# Changing a minibinder against a bacterial plasmid stabilization protein

The target is a bacterial plasmid stabilization protein: MKVHFERRFLRDIHKIKDRLLRVQIEEIIDQVKQAESLNDINNLKKLQGYDTFYRIRWRDYRIGIQHINDEIIFVRVLHRRDVYYYFP

The starting minibinder is: QESELEKLKREVKEEAKGHPPNLPKQILRIAEKKEKGAANFLRKAIKLHKKKKPEDMYDDDLEELAKSQ

Here is the predicted structure of the unmutated complex.
Amino acid sequence: MKVHFERRFLRDIHKIKDRLLRVQIEEIIDQVKQAESLNDINNLKKLQGYDTFYRIRWRDYRIGIQHINDEIIFVRVLHRRDVYYYFP
Amino acid sequence: QESELEKLKREVKEEAKGHPPNLPKQILRIAEKKEKGAANFLRKAIKLHKKKKPEDMYDDDLEELAKSQ
């Protein structure tokens, strides 16, 4: 699937100091790129109540995405405690 | 006369004071989309907000709540 990145997502990544976490985020991005559909994305859940927003669960983090026209927009990468404050 | 559903929506907003703001917004959006069980969903959401501290509210809690109807 084609992927895009919001400026907010890039800012969130810059706040993550741990190199291992950054490598793991890159691996998740690559898995999304290789996916043929949402069903191929591991640990993905729809944000109930919304139409196009989803999040990927990974450790204590959540990767917020938007799915539009079979393309993926990476919106945020947040600690699970921050999701209800700042995502979508 | 206010319906039971409208009363419960108001109670969610009241109980959610001090909690992360996107949680009650999402709860209300879910309730608006339900054909059945919206009132029971809202009652469970009110109990959740009474039971848990704002700092302990995670996206897992809403997932659990949405499943249990």

Every structure and effect on binding here is a computed best guess, not a measurement.

## I30L, Y58D and A66L

Are I30L, Y58D and A66L together a help, a hindrance or neither?

Prediction: Neither, really.

In helix 2, L30 keeps isoleucine's contact with target Q48 and adds G49, while L66 in helix 4 meets Q48 more fully than alanine. Loop residue D58 trades tyrosine's packing against target R80 and R81 for a salt bridge to R80. Gains and losses may cancel. The starting sequence remains the working design.

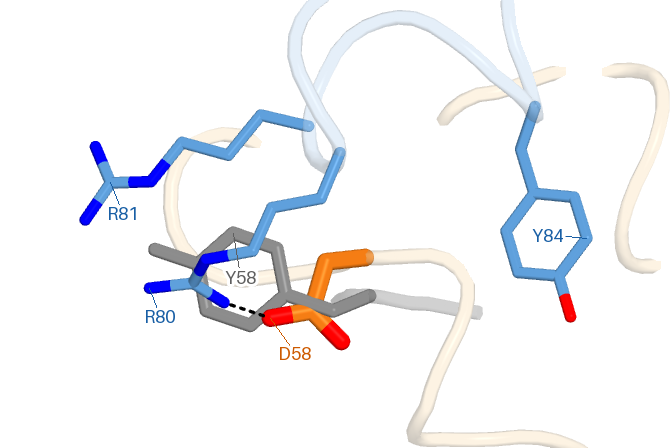
Y58D beside target R80, R81 and Y84, with the old side chain gray, the new one orange and target residues blue. Dashes in these pictures mark polar contacts in a single prediction; the text goes by what most predictions agree on, which may be fewer bonds.

## L23Y, K33E and E63L

Should L23Y, K33E and E63L enhance affinity or reduce it?

Prediction: They are expected to reduce it.

In the working design, L23 rests against target Y84, K33 pairs with target D51, and E63 with target R55 and R57. The mutant has no reliable placement. Added bulk, a reversed charge or a lost charge could each be responsible.

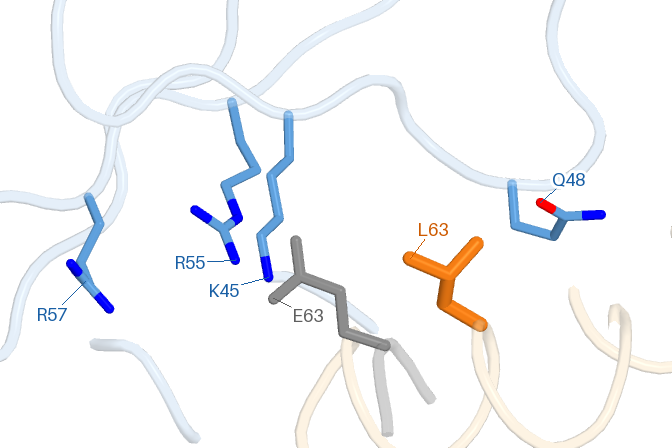
E63L with target K45, Q48, R55 and R57.

## K33Q

Suppose K33Q goes in. What happens to binding?

Prediction: Binding increases.

Glutamine at this helix 2 position still touches target G49 and hydrogen-bonds to its backbone, but gives up lysine's salt bridge to D51. That charge pair appears dispensable, though the contacts don't explain the gain. K33Q joins the working design.

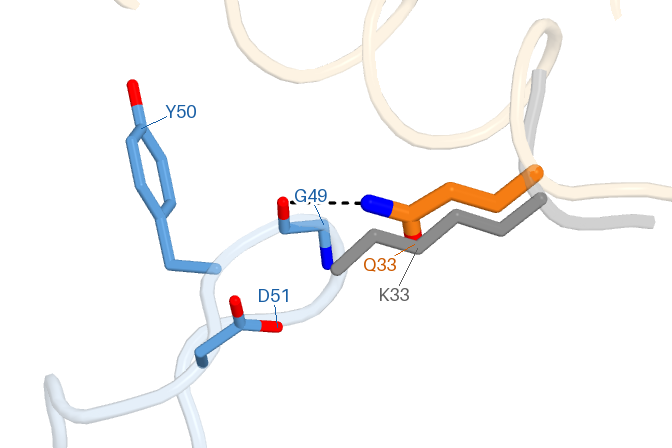
K33Q with target G49, Y50 and D51.

## A45G

In brief, what is the effect of A45G on binding?

Prediction: Strongly negative.

Binder A45 sits in helix 3 with no lasting target contact, yet the mutant cannot be placed with confidence. Glycine tends to destabilize helices, so the damage may be to the binder's fold.

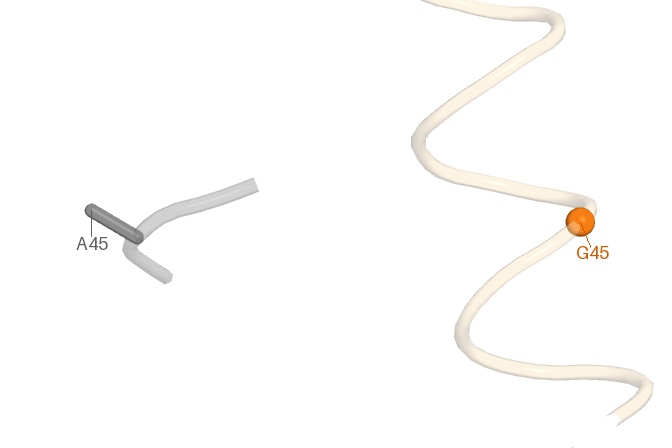
A45G laid onto the earlier design's pose, with no target residue near enough to draw.

## E63D

Would E63D compromise the binder's hold?

Prediction: Unlikely; the hold probably stays the same.

The shorter acid in helix 4 keeps the salt bridge to target R55, suggesting that either length can serve. The working design keeps E63.

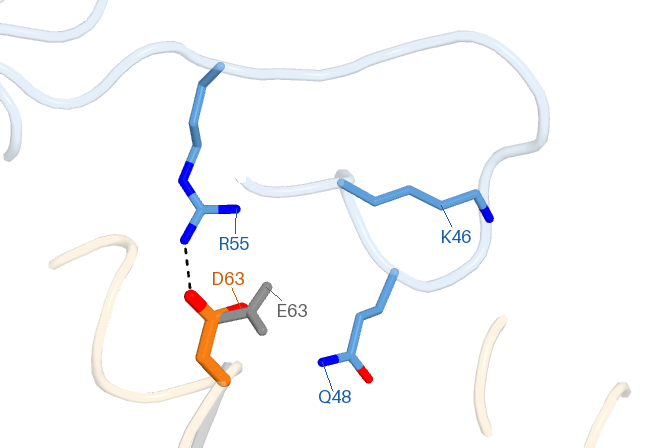
E63D with target K46, Q48 and R55.

## E35G

How is binding affected by E35G?

Prediction: Very negatively.

Binder E35 lies in a loop and doesn't consistently touch the target, so contacts can't explain why the mutant's position becomes uncertain. Glycine may loosen the turn after helix 2.

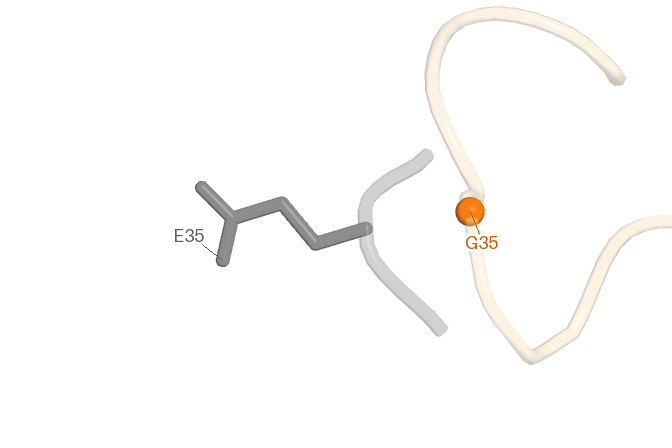
E35G, with no target residue close enough to show.

## R29I, I30S and E63T

What's the verdict on R29I, I30S and E63T: help, hindrance or neither?

Prediction: A major hindrance.

Isoleucine cannot make R29's side-chain hydrogen bond to the backbone of target G49. Serine offers target Q48 less packing surface, and threonine has no charge for target R55. No convincing bound arrangement emerges, and the blame can't be divided.

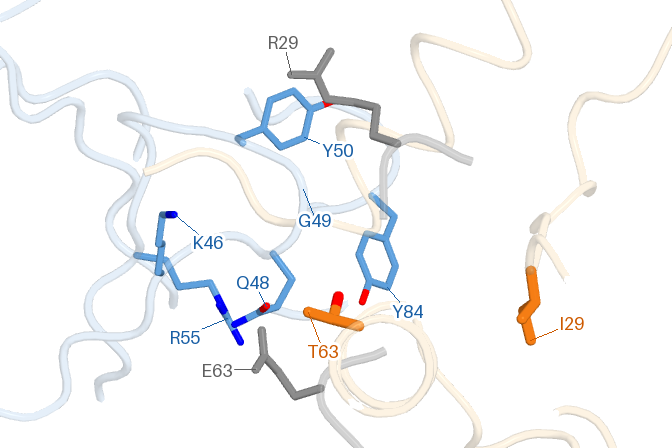
R29I and E63T laid onto the earlier design's pose, with target K46, Q48, G49, Y50, R55 and Y84.

## E15A

Is E15A expected to raise or lower affinity?

Prediction: Neither.

This helix 1 position stays off the interface with either side chain. Binder E63 picks up a salt bridge to target R57 without evident benefit, and the change is left out.

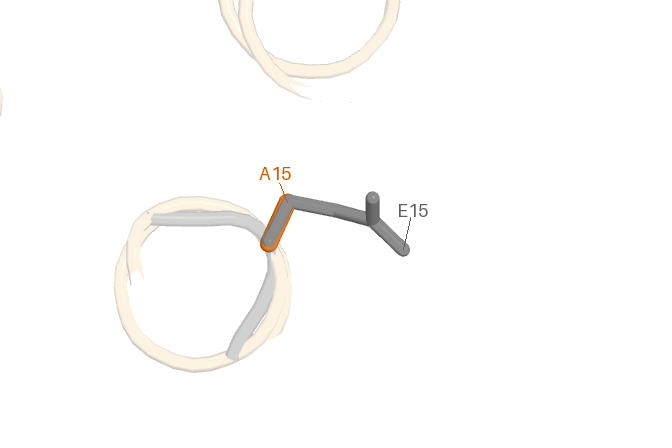
E15A, with no target residue within drawing range.

## M57I, E63D and A66V

If M57I, E63D and A66V come in together, what happens to binding?

Prediction: Binding increases.

In helix 4, V66 settles against target Q48, which alanine only grazes, and D63 pairs with target R57 as well as R55. Loop residue I57, like methionine, just brushes target Y84. Binder D60 gains a salt bridge to target R80, while binder D59 loses its backbone hydrogen bond to target Y84.

Since E63D alone is neutral, the hydrophobic changes probably contribute, but neither is isolated. All three enter the working design.

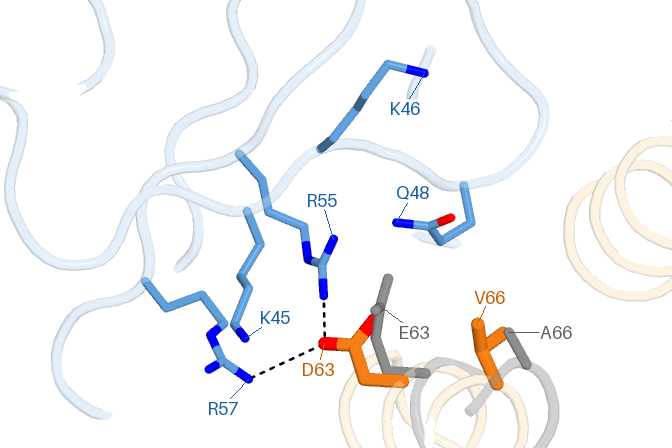
E63D and A66V with target K45, K46, Q48, R55 and R57.

## L23Y, Y58Q and V66Y

What is the effect of L23Y, Y58Q and V66Y, in short?

Prediction: Strongly negative.

Bulky tyrosines replace the side chains lying against target Y84 and Q48, and the binder loses its ring against target R80 and R81. Crowding and lost packing are plausible causes, but the modelled complex is too uncertain to tell.

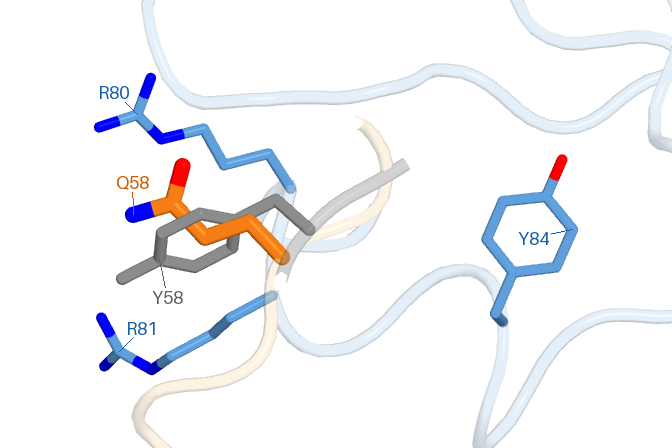
Y58Q with target R80, R81 and Y84.

## K7R

Is K7R likely to loosen the binder's grip?

Prediction: No, the grip probably stays the same.

The swap preserves a positive charge in helix 1, and neither residue steadily engages the target. The working design keeps K7.

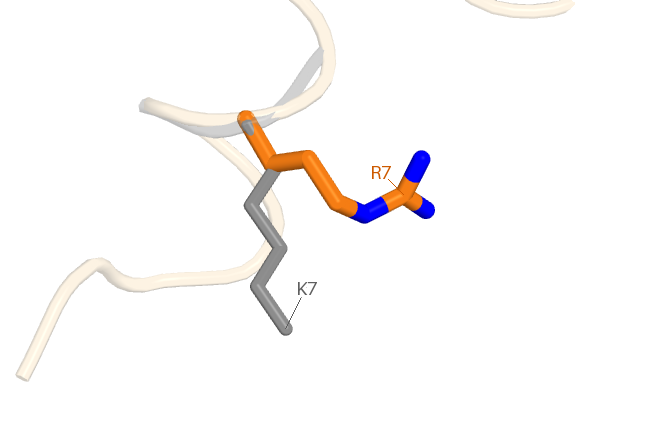
K7R, with no target residue near enough to draw.

## P20M, R29W and L62N

How does binding respond to P20M, R29W and L62N?

Prediction: Very negatively.

Binder P20 and L62 both lean on target Y84, while R29 hydrogen-bonds to target G49. The mutant has no dependable bound position. A floppier loop, an oversized ring or a polar replacement for leucine might each disturb the fit.

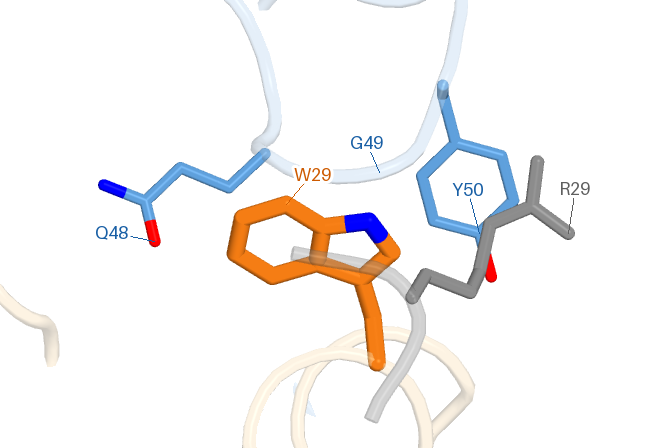
R29W with target Q48, G49 and Y50.

## Q33K, I57M and D63E

Do Q33K, I57M and D63E help, hinder or do neither?

Prediction: They hinder greatly.

All three restore starting residues. K33 regains its salt bridge to target D51 but no longer packs against G49, M57 skims target Y84, and E63 adds target K45 to its charged partners. Extra salt bridges evidently don't guarantee better predicted binding, and the contacts leave the size of the drop unexplained.

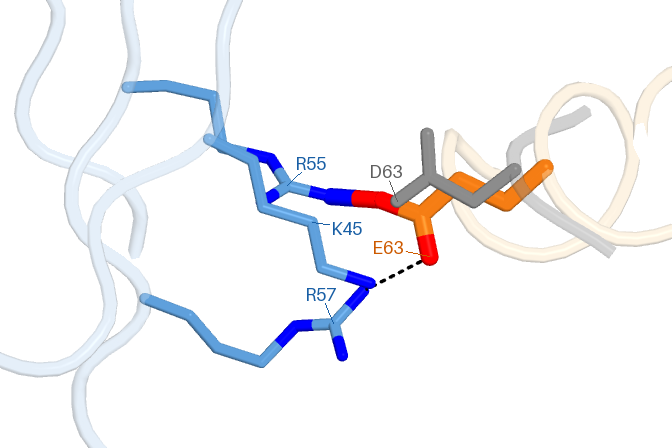
D63E with target K45, R55 and R57.

## D59Y

Should D59Y strengthen or weaken affinity?

Prediction: It is expected to weaken it sharply.

From the loop before helix 4, D59 nestles against target R55 and R62 and forms salt bridges with them. Tyrosine is large and uncharged, and the mutant finds no trustworthy placement. The aspartate looks like an anchor.

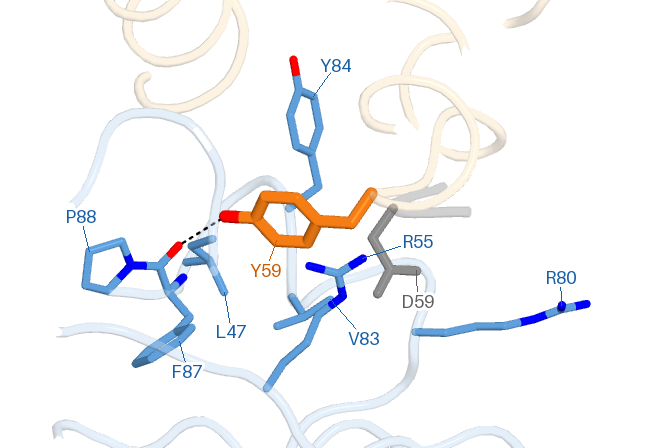
D59Y with target L47, R55, R80, V83, Y84, F87 and P88.

## K7R, Q33K and K47E

Say K7R, Q33K and K47E are introduced. What happens to binding?

Prediction: Binding decreases steeply.

K33 again pairs with target D51, while binder D60 and D63 lose their links to target R80 and R57, respectively. K7R is neutral alone, so suspicion falls on Q33K, which undoes an earlier gain. K47E, off the interface in helix 3, could also matter.

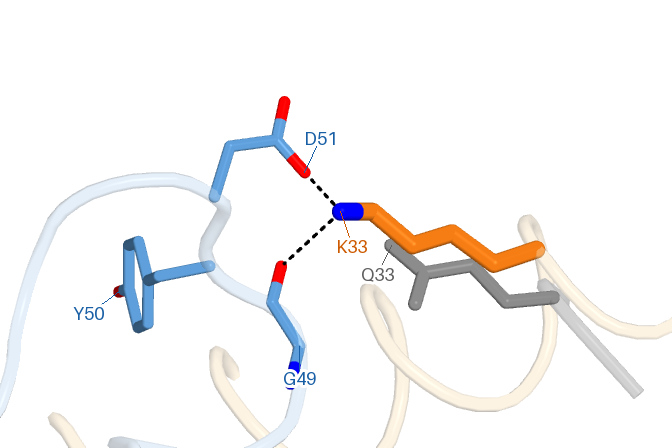
Q33K with target G49, Y50 and D51.

## R29V

Briefly, what effect does R29V have on binding?

Prediction: A strongly negative one.

Valine in helix 2 still touches target G49, but loses arginine's hydrogen bond to that backbone and its packing against Y50. Binder Q33 also loses hold of G49. Arginine's reach and hydrogen bonding seem to secure this target loop.

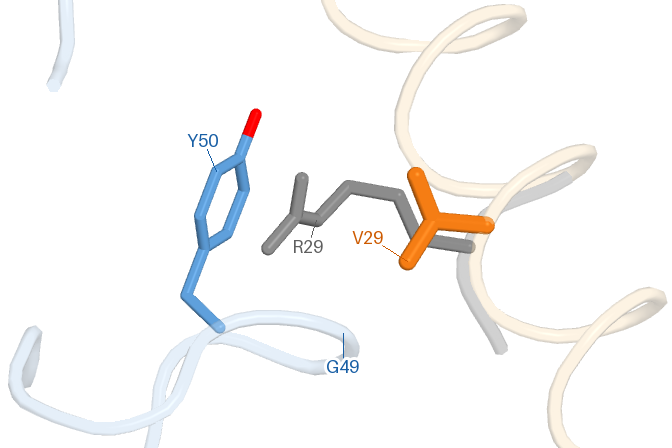
R29V with target G49 and Y50.

## P20H

Would P20H put the hold on the target at risk?

Prediction: Yes, probably severely.

Just before helix 2, proline lies against target Y84 and Y85. Histidine keeps only Y84, and the binder's salt bridges from D60 to target R80 and D63 to target R57 vanish. Proline's rigid ring may both shape the loop and fit the aromatic surface.

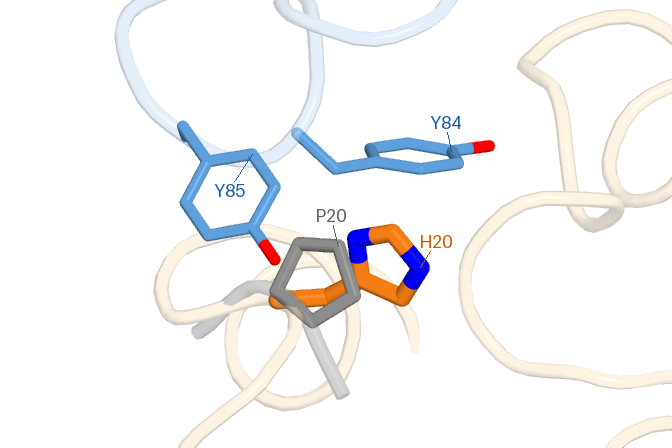
P20H with target Y84 and Y85.

## Q26S

How is binding affected by Q26S?

Prediction: Very negatively.

In helix 2, Q26 hydrogen-bonds to the backbone of target Q48 and rests against Y50. Serine appears too short for either job. Binder P20 and N22 also let go of target Y84, while binder H49 and P54 make new contacts with Y84 and Y85, suggesting a shifted interface.

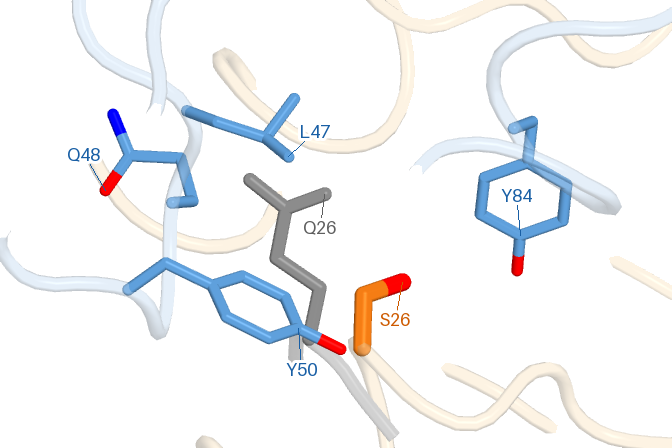
Q26S with target L47, Q48, Y50 and Y84.

## I30V

Is I30V a help, a hindrance or neither?

Prediction: A help.

Valine keeps the contact with target Q48 using one carbon fewer. Binder Q26 and I57 now meet target Y84, and D59 meets target V83, although L62 stops packing against Y84 and D63 loses target R57. The smaller side chain may let helix 2 sit more snugly. I30V is carried forward.

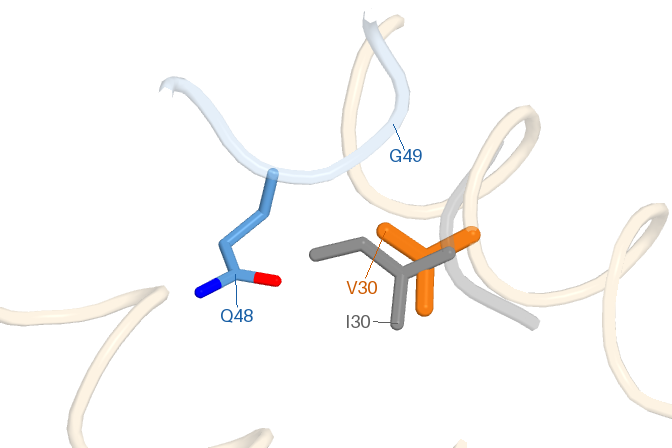
I30V with target Q48 and G49.

## The design with I30V, K33Q, M57I, E63D and A66V

The best design overall, predicted to bind far better than the start, is: QESELEKLKREVKEEAKGHPPNLPKQILRVAEQKEKGAANFLRKAIKLHKKKKPEDIYDDDLDELVKSQ

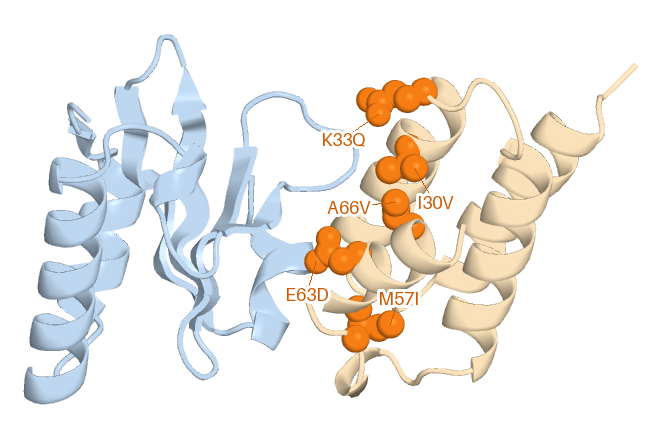
The final complex, with the target pale blue, the binder pale orange and side chains that differ from the start as orange spheres.

## What this target wants

Along the target's Q48–Y50 loop, the predictions favor long side chains that hydrogen-bond to backbone: binder Q26, R29 and Q33, with glutamine preferred over lysine at 33. Compact valines at 30 and 66 sit against target Q48, though only V30's benefit is isolated.

Around target Y84 and Y85, the favored binder keeps proline at 20, alongside P21, N22, L23 and I57. Facing target R55, R57 and R62, it presents acids, with D59 as the apparent anchor beside D60 and D63, while its Y58 covers target R80 and R81.

The predictions argue against short side chains at binder positions 26 and 29, aromatic replacements for P20 or D59, and glycine at 35 or 45, even though those last positions lie off the interface.